User: I'd like to learn what makes a nanobody better against one target, the peptidase S9 prolyl oligopeptidase catalytic domain-containing protein from Faecalibacterium sp. An77. What are the starting sequences, and how does the design sit?
Target: MRLRARRKVAKEIFIRDIFLSWYAKGINFRIDNIEKLIEWLKRETEGYDEIVTIGNSAGGYMAVICGCALHAKRIFSICGQFSLSHHNGHTATNPLLVKYGKEKFYENYRMIQKNTQIPVYYIYSHGVDHDCEQASYVEPLDNVRTIAVDSARHGKTLNPFDFPVLFSMEQEQLEGLFNAFAGRVVTADAVSIRIKGKIWLKKNKIMSKVVKIKTKFLYR
Starting nanobody: QVQLQESGGGLVQPGGSLRLSCSASGSIFWIRRMGWYRQALGKQRELVANIYHKGIANYIDSVKGRFTISRDNAKNMVYLQMNSLKPEDTAVYFCNARAILDPDSPDSYDYWGQGTQVTVSS

Predicted starting complex, target first:
């Protein structure tokens, strides 16, 4: 799970689930549960204007919990879980989830429902049944935007070089991108083309400003 | 409690068409998924198609291109348009819904209709 805190000086916090516990055992021996992790993140993000949480799979699960608890500007989840209830079959048979018990897990789709001011951007593999089941917990929610990618592999959705651009987009760009692909299954290449189109336009605006400056110097 | 009511079954000749409908009623917070299953005589119930809230649908290979599932979320309805029907499509067709009844409960339940018979005469 990645968290970004922003004002004039950007801060990036990288949090790994080293115990493979969906963060139920926290991130280290000192921060050994989810509640301690949230408390520590509150201190580390104090004084910042905007927080963005980002995660893949278990990191996506935690990005929602932390994003809601920290009042994030927006949340990104790639194939993340919204329910770890053992009633959903997949989680009932996962030995690591059984080992750590149900009581340490969050039904984080409820947190999204109670925090309708926070947009959630969810990208998932349509060819993976349990990813489709996870998406179904949040698709009816007004603050959730989804892209269903034609992929048969958990956690492999978009082209890897597209993610840094995606996570840096402004709110209006994100809404336009997700609305363009709503309600259908799309290829990673189709999403890449639309993302690269936005980079190309931004780069051309920067190059135009540079050309202006060079022209002025030449007339001197 | 959720009740599912199927309609639209019947007898049809090979190559014909039928449209199945299913309505969901009762105390429902939301329906995550609706779908159709079928059970031929002496066989296990099998998935035919399902559809999620945003309209993303899945089909088994044997019906792909012939059957179309659709959903009306405002009416809690699901439909199965069955074209180019074959004798092997003969079965009892069951509506299925996976739903959350209470936003404060972690549980999601599967609900089933009573079934509607589809018979494709050879």
């Amino acid at each position: 799970m990645r968290l970004r805190a922003r004002r004039k000086v950007a801060k990036e916090i990288f949090i790994r689930d080293i115990f493979l516990s969906w963060y139920a055992k926290g991130i280290n021996f000192r921060i050994d549960n989810i509640e301690k992790l949230i408390e520590w993140l509150k201190r580390e993000t104090e004084g910042y204007d905007e927080i963005v949480t980002i995660g893949n799979s278990a990191g996506g699960y935690m990005a929602v919990i932390c994003g809601c608890a920290l009042h994030a500007k927006r949340i990104f989840s790639i194939c993340g879980q919204f329910s770890l209830s053992h009633h959903n079959g997949h989680t009932a048979t996962n030995p690591l989830l059984v080992k750590y018990g149900k009581e340490k897990f969050y039904e984080n789709y409820r947190m999204i429902q109670k925090n309708t001011q926070i947009p959630v951007y969810y990208i998932y593999s349509h060819g993976v049944d349990h990813d489709c089941e996870q998406a179904s917990y949040v698709e009816p929610l007004d603050n959730v935007r989804t892209i269903a990618v034609d992929s048969a592999r958990h956690g492999k959705t978009l082209n890897p070089f597209d993610f840094p651009v995606l996570f840096s987009m402004e709110q209006e760009q994100l809404e336009g991108l997700f609305n363009a692909f709503a309600g259908r299954v799309v290829t990673a290449d189709a999403v890449s083309i639309r993302i690269k189109g936005k980079i190309w336009l931004k780069k051309n605006k920067i190059m135009s400003k540079v050309v202006k400056i060079k022209t002025k110097f030449l007339y001197r | 409690q959720v009740q599912l009511q199927e309609s639209g079954g019947g007898l049809v000749q090979p190559g014909g068409s039928l449209r199945l409908s299913c309505s969901a009623s009762g105390s429902i917070f939301w329906i995550r998924r609706m779908g159709w299953y079928r059970q031929a005589l002496g066989k296990q119930r099998e998935l035919v198609a399902n559809i999620y809230h945003k309209g993303i649908a899945n089909y088994i290979d044997s019906v792909k291109g012939r059957f179309t599932i659709s959903r009306d979320n405002a009416k809690n309805m699901v439909y199965l348009q069955m074209n180019s029907l074959k004798p092997e499509d003969t079965a009892v067709y069951f509506c299925n819904a996976r739903a959350i009844l209470d936003p404060d409960s972690p549980d999601s339940y599967d609900y089933w209709g009573q079934g509607t018979q589809v018979t494709v005469s050879s």

Reply: Both the structures and the effects I describe are computed, not measured: each effect rests on how a structure prediction model scores the interface. Numbering runs sequentially along each chain.

In the model, all three CDR loops make contact. In CDR1, the binder's W30 lies against the target's Y109, Y137, P140 and L141, while R32 and R33 pair with the target's E133. In CDR2, Y52 covers the target's C132 and S136, H53 meets P140, K54 meets E139, I56 sits by H126, R184 and V185, and N58 hydrogen-bonds H126. In CDR3, R98 also pairs with E133, I100 touches Y137, and the stretch from P103 to P106 runs along E107, Y109 and R110.

User: Take I100Y + P103F first. Is it a predicted gain, loss or neutral?

Reply: The binder's I100 rests on the target's Y137, and P103 makes a backbone hydrogen bond to R110. The variant is labelled a predicted loss. The model finds no trustworthy placement for it, so new contacts can't be read. Two bulkier aromatic side chains may fit poorly here, but the pair doesn't show which one matters.

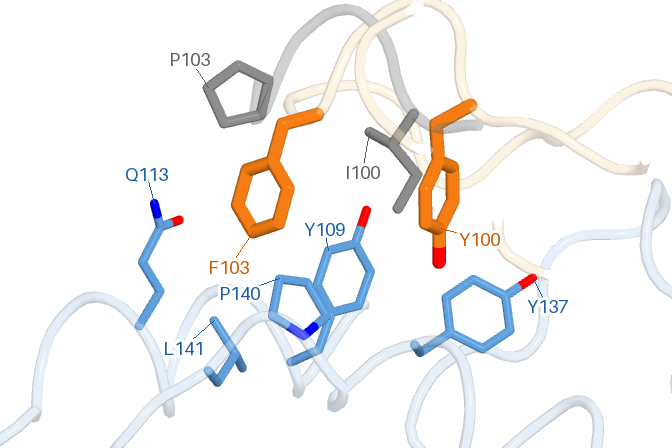
Close-up of I100Y + P103F, old side chains gray, new ones orange, and target residues including Y109, Y137 and P140 blue. Throughout, dashed lines are the polar contacts of just the one model drawn; only those that persist from model to model count as bonds in the text.

User: Next, R32L + H53R, on the same incumbent. How should it rank in predicted binding?

Reply: R32 has a salt bridge and hydrogen bonds to the target's E133, another hydrogen bond to S136, and contact with Y137. H53 sits against P140. The variant ranks below the incumbent in predicted binding. Again the pose is unreliable, so the contacts can't say which substitution is responsible.

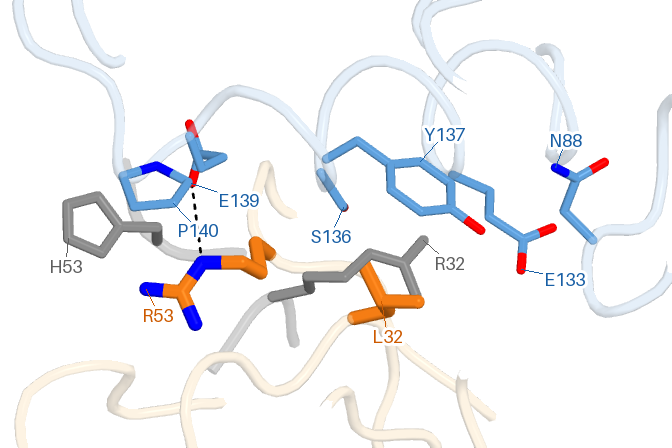
Close-up of R32L + H53R, with target residues including E133, S136, Y137 and P140.

User: What about R98K + P106N? Is it expected to bind worse than the incumbent?

Reply: R98 forms a salt bridge with the target's E133, and P106 rests on E107. Yes, it is expected to bind worse. Lysine keeps the positive charge and asparagine brings polarity, but with no dependable pose the contacts leave the result unexplained.

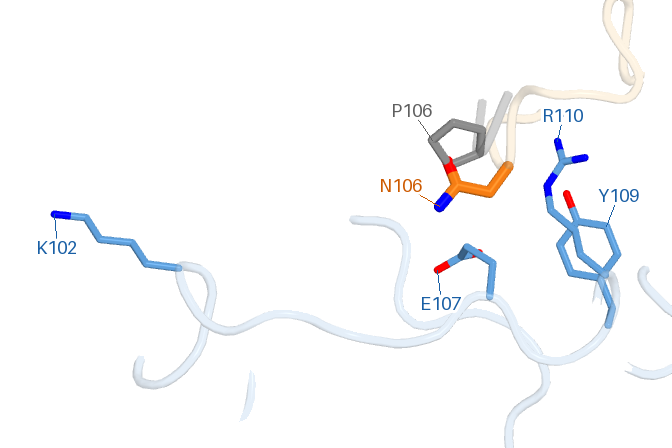
Close-up of P106N, with the target's K102, E107, Y109 and R110.

User: So the starting design is still the incumbent. Would K54R + S105R be a predicted gain, loss or neutral?

Reply: K54 lies along the target's E139, and S105 makes a backbone hydrogen bond to Y109. This is a large predicted gain, and the variant becomes the incumbent. R54's side chain now hydrogen-bonds the backbone of E139, L141 and V144, and also T146, while still lying against E139. H53 gains a backbone hydrogen bond to E139. R105 holds no steady contact. Arginine's capacity for several hydrogen bonds probably helps, though S105R came with it.

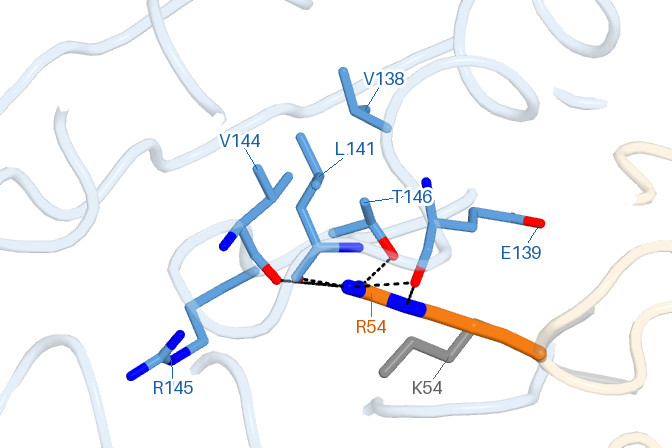
Close-up of K54R, with target residues including E139, L141, V144 and T146.

User: On that new incumbent, how does R32L + S108P rank in predicted binding?

Reply: R32 still has its polar contacts with the target's E133 and S136 and its contact with Y137; S108 only grazes Y137. The variant ranks above the incumbent in predicted binding and replaces it. L32 rests on S136 and Y137, and P108 reaches H86. R33's salt bridge with E133 disappears, as does D104's with R110. Nonpolar leucine may suit the tyrosine's ring, but the two substitutions aren't separated.

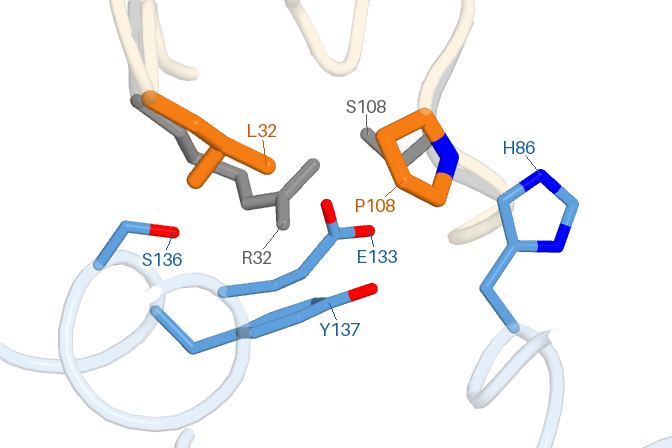
Close-up of R32L + S108P, with the target's H86, E133, S136 and Y137.

User: Now H53A alone. Is it a worse binder than the incumbent, by prediction?

Reply: H53 lies against the target's E139 and P140 and makes a backbone hydrogen bond to E139. Yes, it is predicted to bind far worse. No reliable pose remains to inspect. Alanine is much smaller than histidine, so lost side-chain contact is a plausible cause.

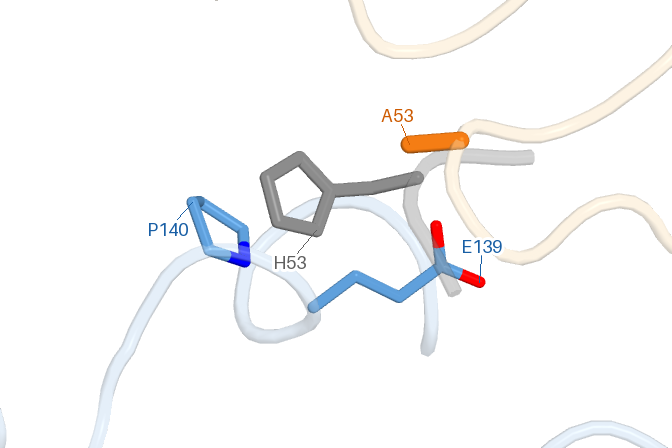
Close-up of H53A, with the target's E139 and P140.

User: Would N58D + R98N be a predicted gain, loss or neutral?

Reply: N58 hydrogen-bonds the target's H126, and R98 forms a salt bridge with E133. The label is a predicted loss. D58 keeps the bond to H126, but N98 has no steady contact. Losing the positive charge opposite E133 is the likelier reason, though the pair can't prove it.

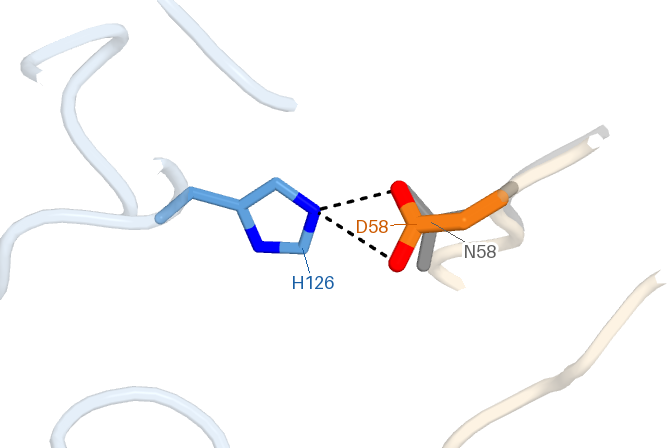
Close-up of N58D, with the target's H126.

User: How would R54E + P106D rank against the incumbent in predicted binding?

Reply: R54 holds its hydrogen bonds to the target's E139, L141, V144 and T146, and P106 touches E107. The variant ranks far below the incumbent in predicted binding, with no credible pose. Both substitutions put a negative charge where the old residue met a glutamate, so repulsion may contribute; their shares are unknown.

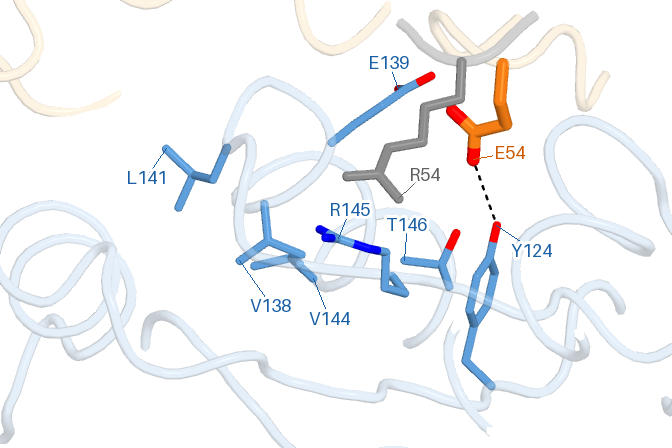
Close-up of R54E, with target residues including E139, L141, V144 and T146.

User: W30M is a single substitution. Is it expected to bind worse than the incumbent?

Reply: W30 spreads over the target's Y109, Y137, P140 and L141. No, it is expected to bind better, and it becomes the incumbent. M30 keeps Y109 and Y137 but gives up P140 and L141. Fewer contacts don't explain a gain, so the reason stays open.

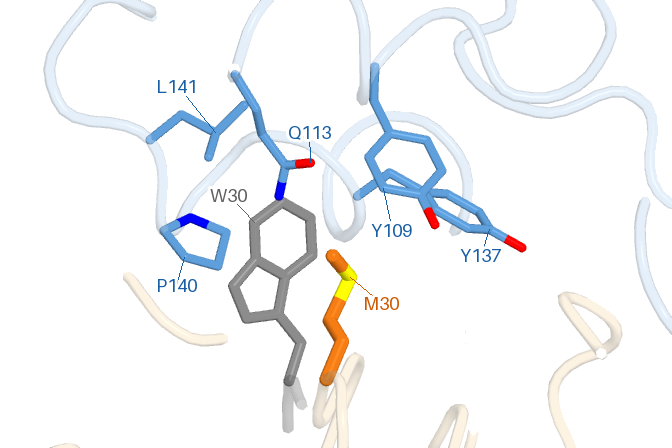
Close-up of W30M, with target residues including Y109, Y137, P140 and L141.

User: With M30 in place, is P103K a predicted gain, loss or neutral?

Reply: P103 only brushes the target's R110 in this incumbent. The label is neutral: predicted binding is about the same, and the incumbent stays. K103 makes a backbone hydrogen bond to R110, and P106 picks up contact with the target's Y106. Lysine and R110 are both positive, which may offset those additions.

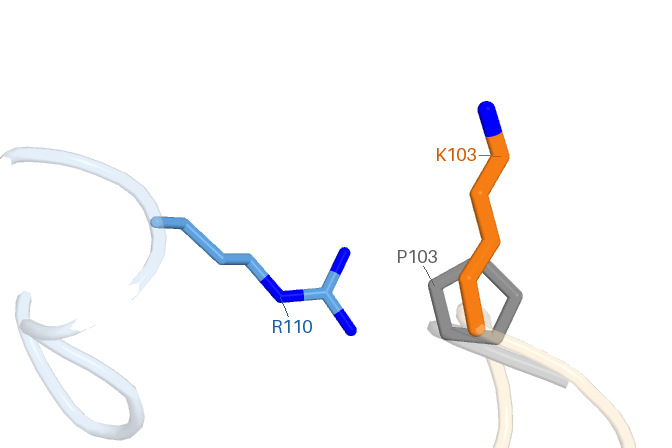
Close-up of P103K, with the target's R110.

User: How does F29Y + Y52E rank in predicted binding?

Reply: F29 lies against the target's Y109, and Y52 covers C132 and S136. The variant ranks far below the incumbent in predicted binding. Y29 keeps Y109 and adds a hydrogen bond to Q113. E52 bonds H126 but sits near E139, another negative charge. R33 and D104 gain salt bridges with D129 and R110, evidently without compensating. The charge clash at 52 is a reasonable suspect, not an isolated cause.

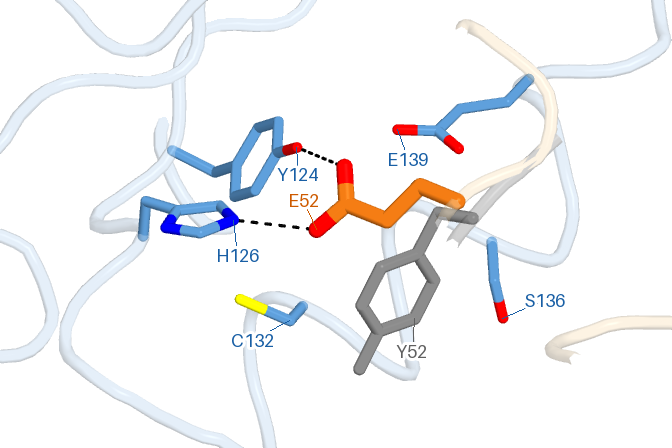
Close-up of Y52E, with target residues including H126, C132, S136 and E139.

User: Then F29P alone. Is it a worse binder, by prediction?

Reply: F29's ring rests on the target's Y109. Yes, it is predicted to bind far worse. P29 has no steady contact, and R98 no longer lies against E133. Losing the aromatic contact with Y109 probably matters.

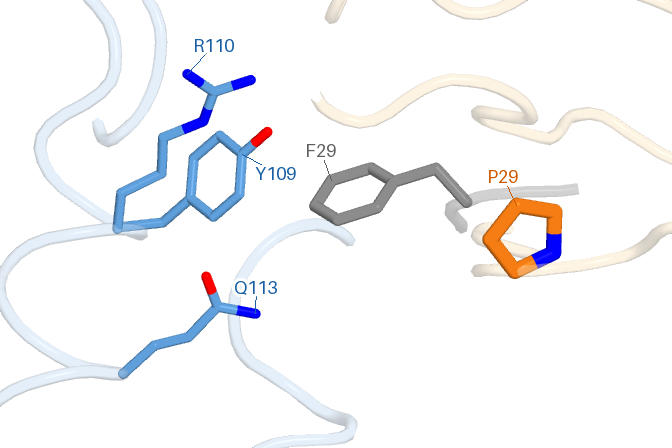
Close-up of F29P, with the target's Y109, R110 and Q113.

User: Does R54K come out as a predicted gain, loss or neutral?

Reply: R54 has its hydrogen bonds to the target's E139, L141, V144 and T146. The label is a predicted loss. K54 still lies against E139 but makes none of those bonds. The positive charge is unchanged, so arginine's extra hydrogen bonding is the likely difference, and here nothing else was substituted.

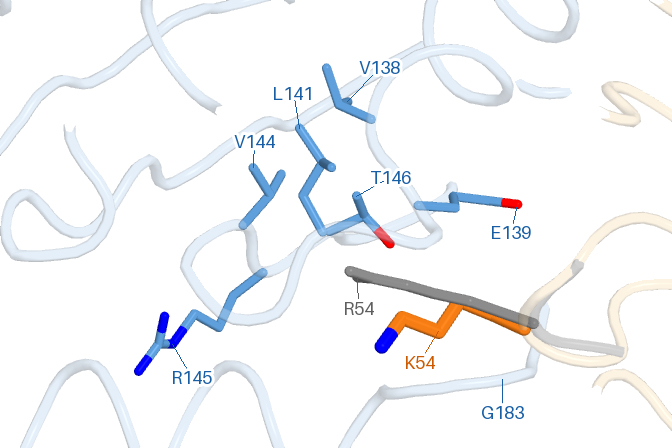
Close-up of R54K, with target residues including E139, L141, V144 and T146.

User: And R54S + N58G? Where does it rank in predicted binding?

Reply: R54 has that same network, and N58 bonds the target's H126. The variant ranks below the incumbent in predicted binding. S54 keeps contact with E139 and a backbone hydrogen bond to it, G58 touches nothing steadily, and H53 loses its backbone bond to E139. Both new side chains are too small to replace what was there, but their effects are not separated.

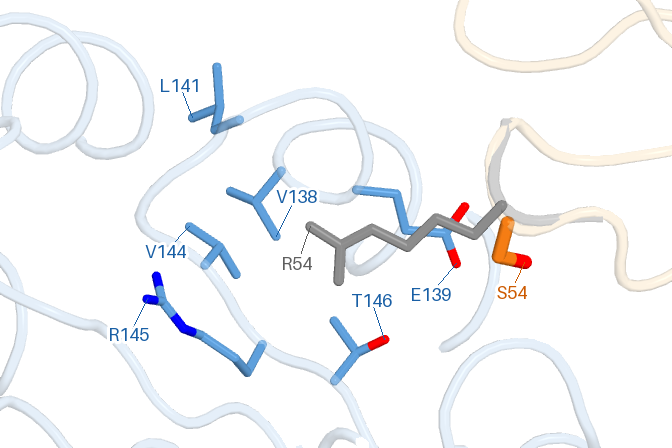
Close-up of R54S, with target residues including E139, L141, V144 and T146.

User: Finally, P108T. Is it expected to bind worse than the incumbent?

Reply: P108 lightly touches the target's H87, N88, E133 and Y137. Yes, it is expected to bind far worse. T108 actually gains a hydrogen bond and closer contact with Y137, yet F29 loses Y109 and R98 loses its contact with E133. Those losses elsewhere may outweigh the local gain.

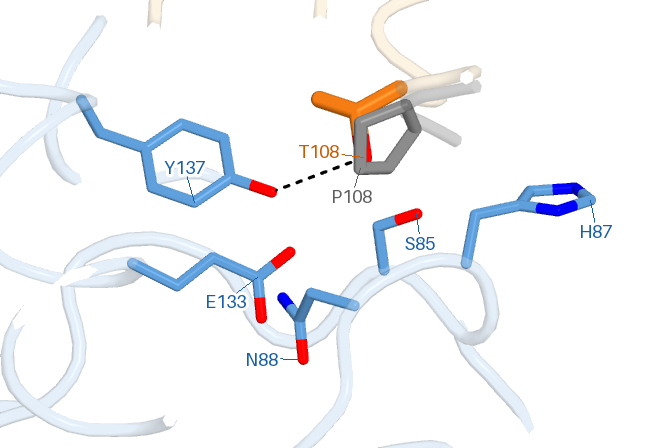
Close-up of P108T, with target residues including H87, N88, E133 and Y137.

User: Which design is best overall, then?

Reply: The one carrying W30M, R32L, K54R, S105R and S108P, predicted to bind far better than the start.
Final nanobody: QVQLQESGGGLVQPGGSLRLSCSASGSIFMILRMGWYRQALGKQRELVANIYHRGIANYIDSVKGRFTISRDNAKNMVYLQMNSLKPEDTAVYFCNARAILDPDRPDPYDYWGQGTQVTVSS

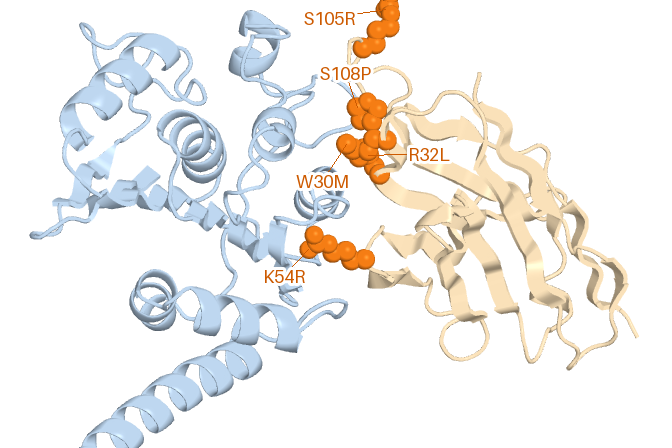
The whole final complex, target pale blue and binder pale orange, with the changed side chains as orange spheres.

User: What does this target want from a binder?

Reply: The predictions favor arginine at 54, where it can hydrogen-bond around the target's E139, L141, V144 and T146. Lysine alone does worse there, and serine and glutamate lose in pairs. Keep H53 beside E139 and P140: alanine is heavily penalized, and arginine fails in a pair.

Against the target's Y109 and Y137, they favor nonpolar side chains: phenylalanine at 29, methionine at 30 and, less certainly, leucine at 32, whose gain came with S108P. Proline at 108 beats threonine, though its contacts are light.

Keep R98 facing E133 and Y52 over C132 and S136; their replacements lost only in pairs, so that advice is tentative. At 58, a side chain that can hydrogen-bond H126 seems sensible. Position 103 tolerates lysine, and R105 has no steady contact to credit.

Above all, avoid adding negative charge near E139, and don't judge a substitution by its new contacts alone: P108T gains a bond and still falls far behind.